A phenylalanine on a short helix stands out at the binding site of the target, a peptidyl-prolyl cis-trans isomerase from Salisediminibacterium halotolerans. The starting design, a 78-residue helical minibinder, gathers around its ring.

Target sequence: MKEMIVRIKGNVKHPITLDPGVWIFDDRRFTLDAFFSGDVSHVEHKEVKALGDAWDNQRKGLNPQSNQNIIHVDKKDLTENSLAVPLKPFLDNAALNDDAEFVHLMDGSGNGSTVTKQEAESGILAFSKEGRPLKDTGPVHFYFGDGSNEGEPITHIEVIEIV

Starting binder: SPPIPPRQAARGLMEKAGSPEEAVRLAVLYARYNGPRQGERLLRELRRAARRHPEMRKVLEFVAEILEDVVRELKAEQ

Folding the sequences together gives this model.
Amino acid sequence: MKEMIVRIKGNVKHPITLDPGVWIFDDRRFTLDAFFSGDVSHVEHKEVKALGDAWDNQRKGLNPQSNQNIIHVDKKDLTENSLAVPLKPFLDNAALNDDAEFVHLMDGSGNGSTVTKQEAESGILAFSKEGRPLKDTGPVHFYFGDGSNEGEPITHIEVIEIV
Amino acid sequence: SPPIPPRQAARGLMEKAGSPEEAVRLAVLYARYNGPRQGERLLRELRRAARRHPEMRKVLEFVAEILEDVVRELKAEQ
């Protein structure tokens, strides 16, 4: 796997390295579509049994065993979505020092954007687009929590430096 | 080696996907993140899990069927 990691460092007690590939199974993950649509997107969690029961119910057509429960599902709808996680839990893990005020979201050359600590804490990190890793513009993209940069995320983020 | 081993990923799918559709999305993304070799290993783990968990067999076989197509596509891209 090519280098797809993000480092949190700077004005923190515990510098950390993030690997977006593990976020595939992170309980906090959500789709960008749900986030920006205003639909509250909670990653639904079900026990193994519940997942199997839900699948069996769908296959049996619990609403009358009829063609009306058979939906044309485009394979692309199942395999091409964009996923994100909240940034705050990782900032919490890094334990920002009391005087932290800003967060630099940077590429490997130190170029990037600066946001306030509060903006970072309400923001999200997208880690896939259309079902694929962000190889060309990644490792992650940043969106403000208020959706204000929906069409133009901050990209090429591999370093998150707290100042 | 991958940040999440294939066996752990199969368990993650069973424990954390909230629908068959989400299970597919997570499995496919796993393969696209980690490559066709790891995707193929996940495929084998899902088939093993389907044998061990009859209550999950149909959904795991559904996921495996789609994952296999994606792995084949990834191998062709190499």

All structures here are computed, and every judgment of binding comes from calculation rather than experiment. Binder residues Ile4, Ala9, Leu13, Lys16, Leu26 and Tyr30 surround that ring, target Phe25, while others reach target Trp55 and Leu78. Each step modifies the parent, meaning the best design so far. Residues belong to the binder unless marked as the target's.

## Step 1: L13Y+V59F

Leu13 rests against target Phe25, and Val59 against target Trp55. Making both aromatic is strongly disfavored by the calculation. No reliable complex is predicted, perhaps because the larger rings crowd these contacts, though neither substitution can be blamed alone.

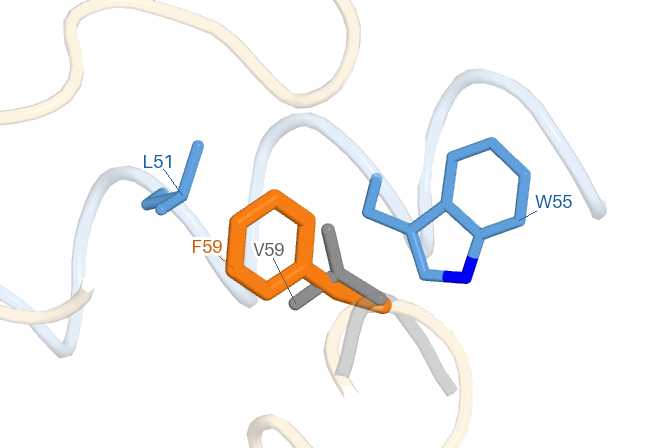
V59F overlaid on the parent's pose near target Leu51 and Trp55, with the old side chain gray, the new one orange and target residues blue. In every panel, a dashed line is a polar contact in that particular model; only those that persist from model to model count as bonds in the text.

## Step 2: E15D+Y33E

Glu15 has no steady partner, whereas Tyr33 lies among target Pro20, Gly21, Ile24, Phe127 and Pro133 and hydrogen-bonds to the target Phe127 backbone. The variant ranks far lower and cannot be placed with confidence. Trading a well-packed ring for a charge in nonpolar surroundings is the likelier cause, although Y33E is not tested separately.

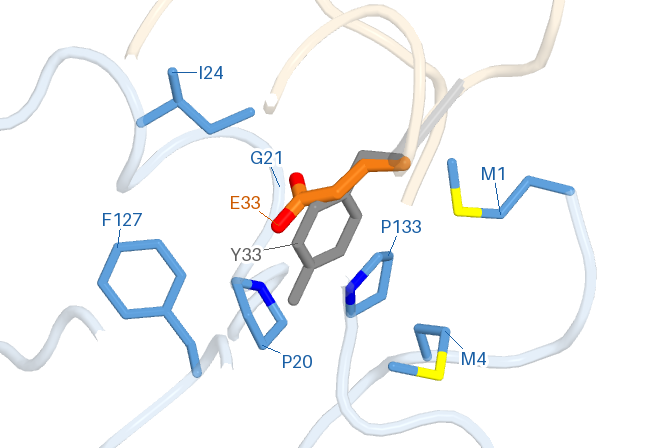
Y33E overlaid on the parent's pose among target Pro20, Ile24, Phe127 and Pro133.

## Step 3: A17K

Ala17, in the loop between the first two helices, only grazes target Arg29 and Leu51. With lysine here, the design is much less likely to bind, by the model. No dependable pose emerges; a long cation may lack room or be repelled by target Arg29.

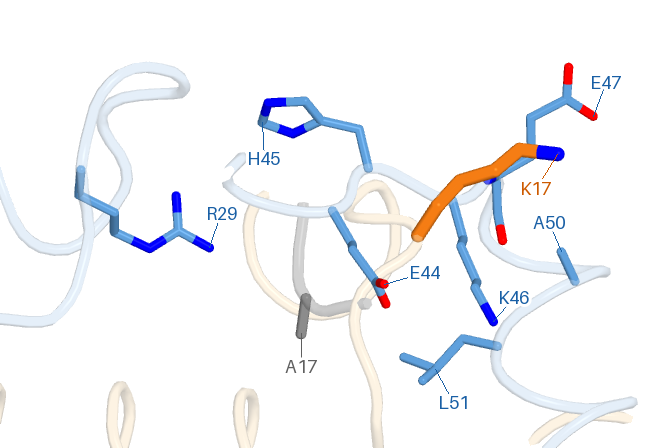
A17K overlaid on the parent's pose near target Arg29, Glu47 and Leu51.

## Step 4: E21T

Glu21, early in helix 2, leans on target Leu78. Threonine leaves the ranking essentially unchanged and is not kept. It touches the same leucine, suggesting that this contact does not need a negative charge.

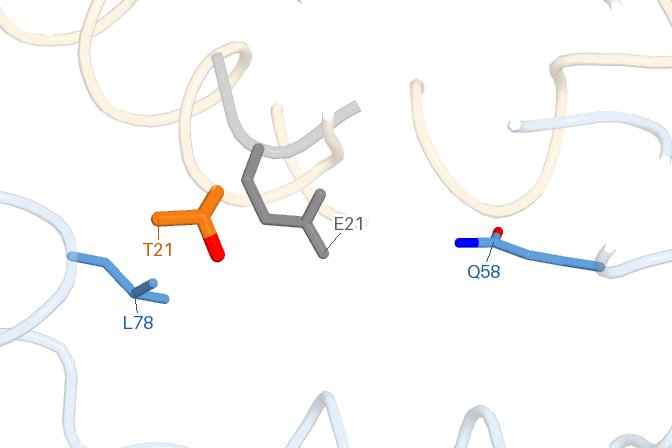
E21T with target Gln58 and Leu78.

## Step 5: F62M

Phe62 in helix 4 contacts target Leu78. The methionine variant is a better predicted binder and becomes the parent. Met62 meets target Ile71 and Val73 instead; Pro20 and Val59 also reach that isoleucine, and Val24 that valine. A flexible nonpolar chain may let this cluster form, outweighing the lost contacts of Glu21 with target Leu78 and of Val28 and Arg32 with target Thr79.

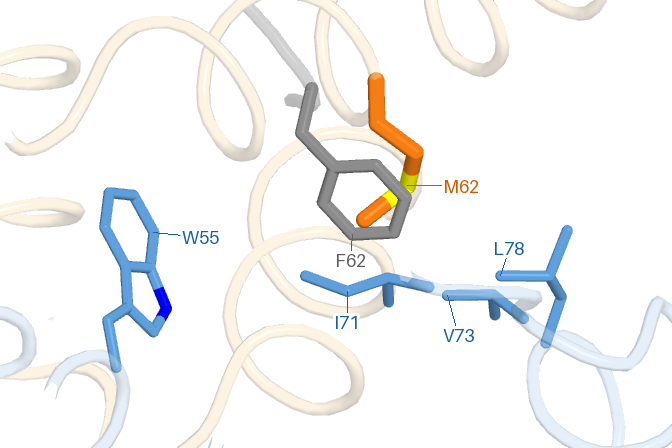
F62M with target Trp55, Ile71, Val73 and Leu78.

## Step 6: S19N

Ser19, just before helix 2, brushes target Leu51 and Trp55. Asparagine is predicted to weaken binding sharply. It finds no steady partner, the binder shifts, and Lys16 loses its backbone hydrogen bond to target Arg29. Serine often caps the start of a helix, so the substitution may disturb the local shape.

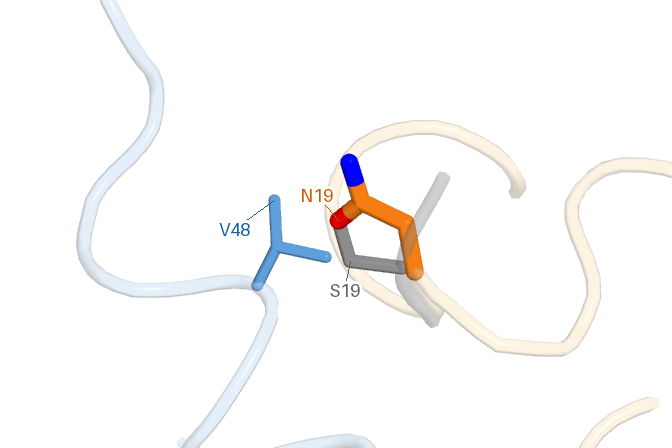
S19N near target Val48, with the parent overlaid on the new pose.

## Step 7: A17T+E21D

In this parent, Ala17 lightly touches target Arg29, Lys49 and Leu51, and Glu21 contacts target Val73. The pair ranks lower. In a shifted pose, Thr17 has no stable contact and Asp21 meets target Val48 and Lys49. Pro20 and Val24 lose target Ile71 and Val73, and the Lys16 backbone bond disappears, which together may account for the decline.

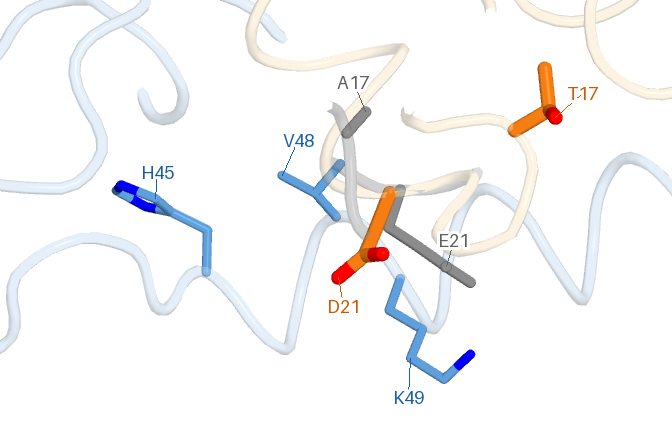
A17T+E21D near target His45, Val48 and Lys49, with the parent overlaid on the new pose.

## Step 8: R25F

Arg25 hydrogen-bonds to the backbone of target Asp77 and lies along target Leu78 and Asn81. Phenylalanine makes a far poorer predicted binder. The ring reaches target Asn81, Leu83 and Gly131, but this packing apparently cannot replace a side-chain hydrogen bond.

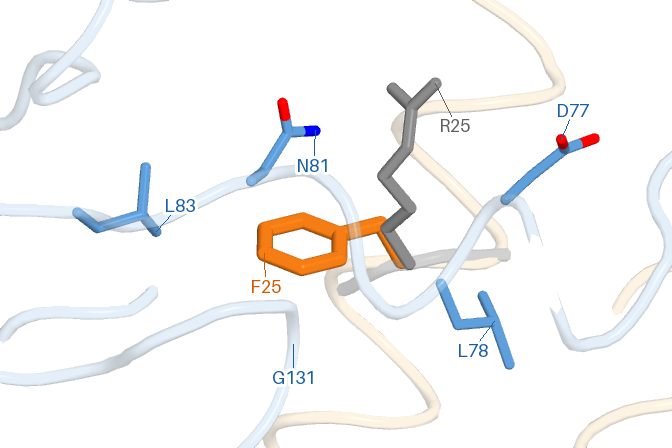
R25F with target Asp77, Leu78, Asn81, Leu83 and Gly131.

## Step 9: S1N

The N-terminal Ser1 makes only glancing contact with target Asp19. The calculation is about indifferent to asparagine, so the parent stays. Asn1 has no lasting contact, consistent with a chain end that contributes little.

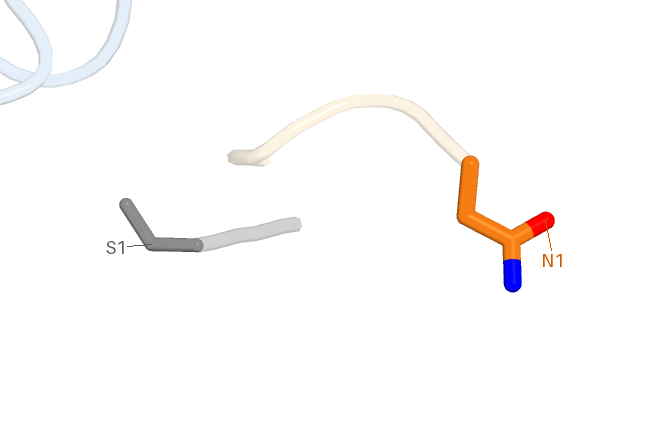
S1N, with the parent overlaid on the new pose and no target residue close enough to draw.

## Step 10: A17T

Ala17, at the fringe of target Arg29, Lys49 and Leu51, now becomes threonine on its own. The calculation heavily disfavors the variant and finds no convincing pose. Since lysine also fares badly, the loop probably needs a small residue here. The milder decline in step 7 suggests that E21D partly compensates for the threonine.

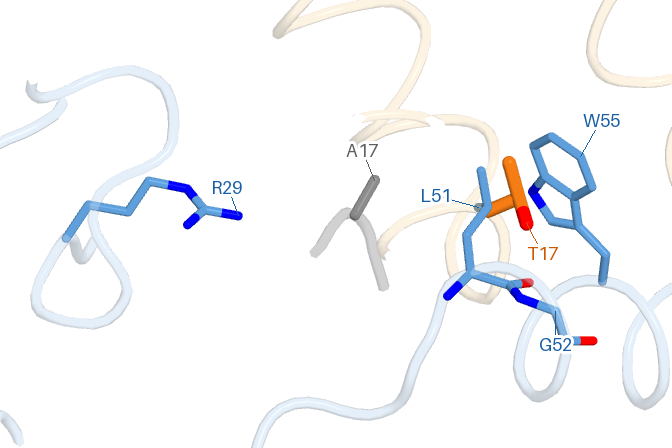
A17T overlaid on the parent's pose near target Arg29, Leu51, Gly52 and Trp55.

## Step 11: L13H

Leu13 forms part of the nonpolar wall around target Phe25. The histidine variant ranks far lower. His13 touches target Val22 and Phe25, but the binder adopts a different pose. A flat, polar ring seems a poor replacement for leucine, which would also fit the tyrosine in step 1.

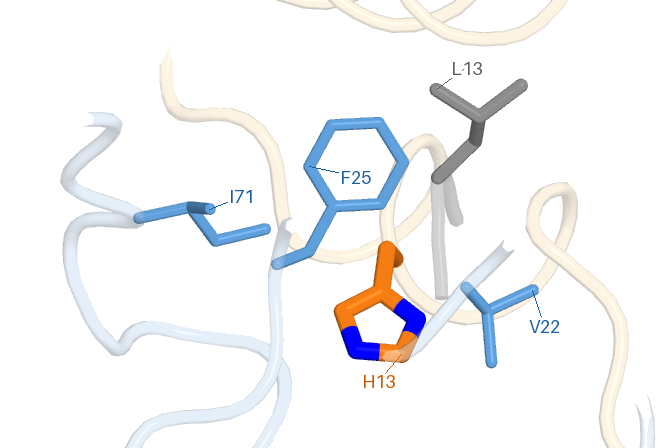
L13H near target Val22, Phe25 and Ile71, with the parent overlaid on the new pose.

## Step 12: K16L

Lys16 lies against target Phe25, forms a salt bridge with target Asp27 and makes a backbone hydrogen bond to target Arg29. By the model, leucine leaves the design far less likely to bind. No trustworthy complex results, plausibly because leucine offers the hydrocarbon of lysine without its reach or charged tip.

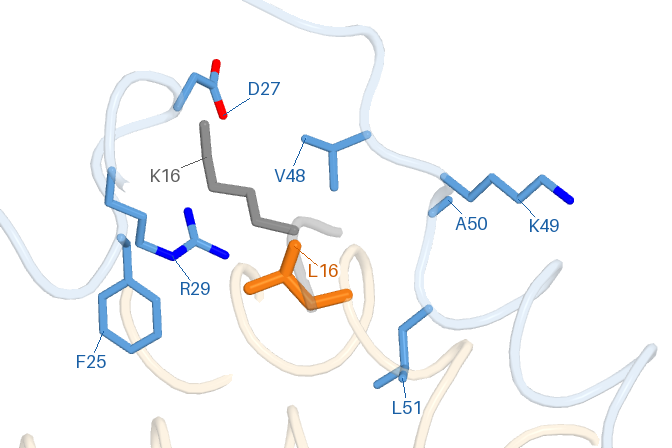
K16L overlaid on the parent's pose near target Phe25, Asp27 and Arg29.

## Step 13: R25Q+D69E

Arg25 engages target Asp77, Leu78 and Asn81, while Asp69 scarcely reaches target Lys75 in this parent. The pair ranks about level with the parent and is not carried forward. Gln25 hydrogen-bonds to target Asn81 and the target Leu78 backbone, and Glu69 forms a salt bridge with target Lys75. These gains may be offset as Val59 and Met62 lose target Ile71.

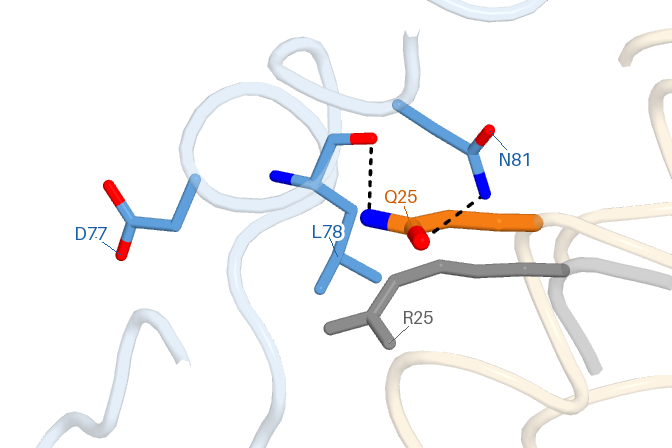
R25Q with target Asp77, Leu78 and Asn81.

## Step 14: S19I

Ser19, at the edge of target Leu51 and Trp55, becomes isoleucine. Predicted binding is much weaker, and the binder's placement is uncertain. Both polar and nonpolar replacements now do poorly, pointing to serine's small size or its role in shaping the loop.

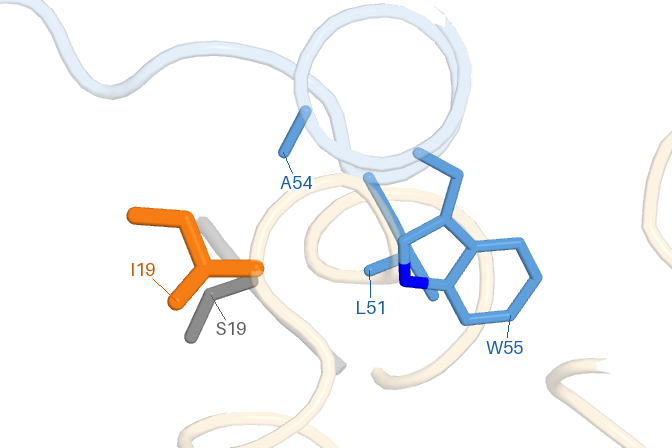
S19I overlaid on the parent's pose near target Leu51, Ala54 and Trp55.

## Step 15: Y30W

Tyr30 in helix 2 only skims target Ile24 and Phe25 in this parent. Tryptophan is favored by the calculation and joins F62M in the parent. Trp30 sits firmly against both residues, so its larger ring probably fills space that tyrosine leaves open.

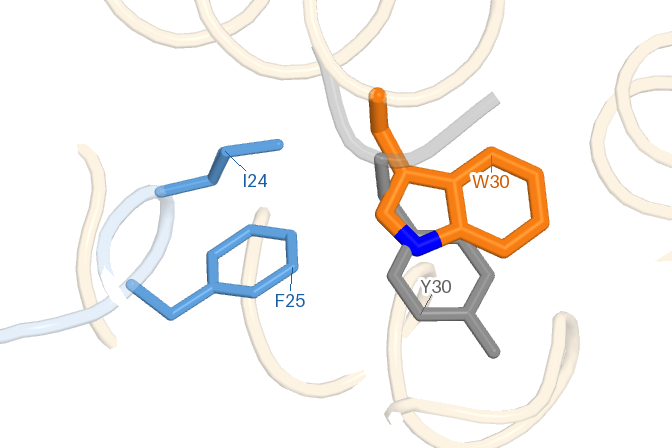
Y30W with target Ile24 and Phe25.

## Step 16: P3D

Pro3, in the N-terminal loop, rests on target Asp19 and Val22. Aspartate yields a much poorer predicted binder. Its negative charge lies close to target Asp19, the pose shifts, Ile4 loses target Phe25, and Leu26 loses target Arg29. Charge repulsion and the loss of proline's rigidity are both plausible causes.

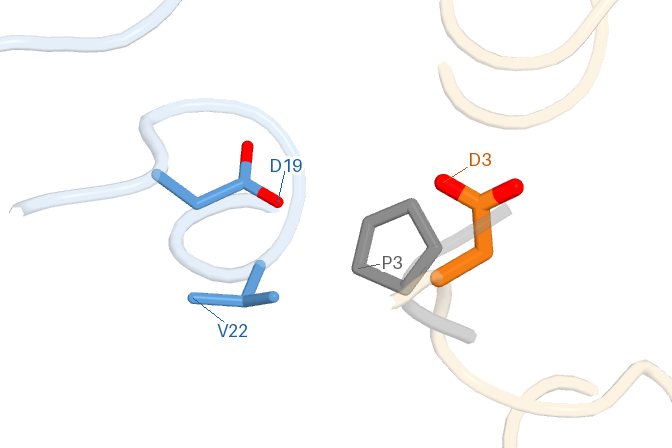
P3D with target Asp19 and Val22.

## Step 17: G12N+R25Q

Gly12 in helix 1 hardly contacts target Phe25, while Arg25 now forms a salt bridge with target Asp77 and touches target Asn81. Together the substitutions are predicted to strengthen binding, and both are kept. Asn12 lies against target Phe25, and Gln25 hydrogen-bonds to target Asn81 and the target Leu78 backbone. Glu21, Val28 and Ile66 gain target Leu78, Thr79 and Lys75, respectively, while Val24, Met62 and Ile66 leave target Val73. The neutral result of step 13 hints that Asn12 matters, but neither substitution is tested alone.

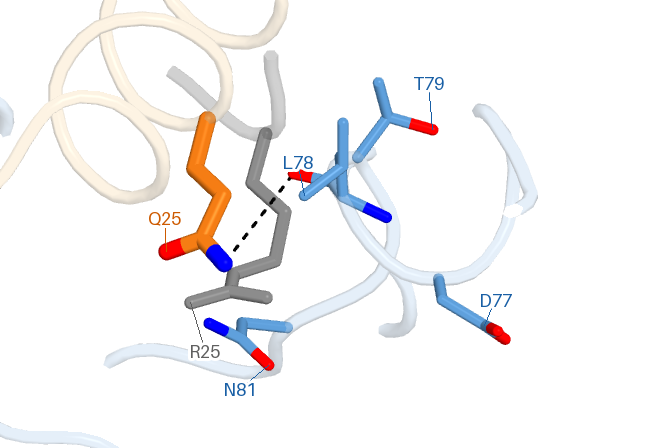
R25Q with target Asp77, Leu78, Thr79 and Asn81.

## The resulting design

The best design carries G12N+R25Q+Y30W+F62M. It ranks far above the start, and its interface is predicted with confidence.

Final binder: SPPIPPRQAARNLMEKAGSPEEAVQLAVLWARYNGPRQGERLLRELRRAARRHPEMRKVLEMVAEILEDVVRELKAEQ

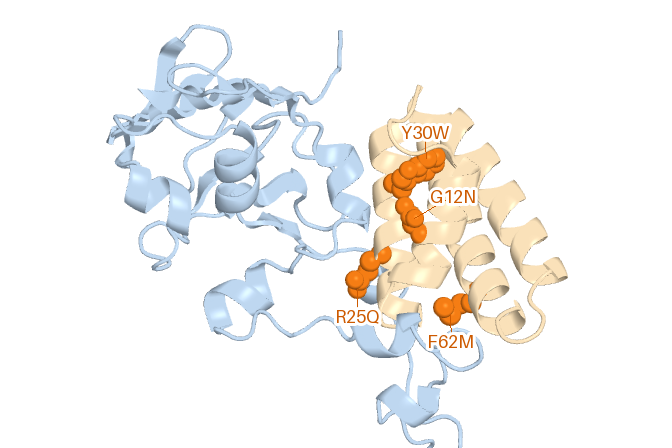
The final complex, with the target pale blue, the binder pale orange and side chains that differ from the start as orange spheres.

## What the predictions favor

The predictions favor close, largely nonpolar packing around target Val22, Ile24 and Phe25. Pro3, Ile4, Ala9, Leu13, Leu26 and Leu29 supply it, along with a large aromatic ring at position 30 and the side chain of Asn12. Beside this patch, the model prefers a long cation at position 16 for target Asp27, and probably a tyrosine at 33 to combine packing with a bond to the target Phe127 backbone.

Near target Leu78 and Asn81, position 25 suits a hydrogen-bond donor, which need not be charged. Pro20, Ala23, Met56, Val59 and Leu60 give target Trp55 a nonpolar surface, and Asp69 pairs with target Lys75. Methionine is preferred to phenylalanine at 62, although its direct contacts do not persist in the final complex.

The calculations argue against an acid at position 3, a polar ring at 13, leucine at 16 and phenylalanine at 25. They also disfavor every enlargement tried at Ala17 and Ser19, so these loop residues are best kept small despite their slight contact with the target.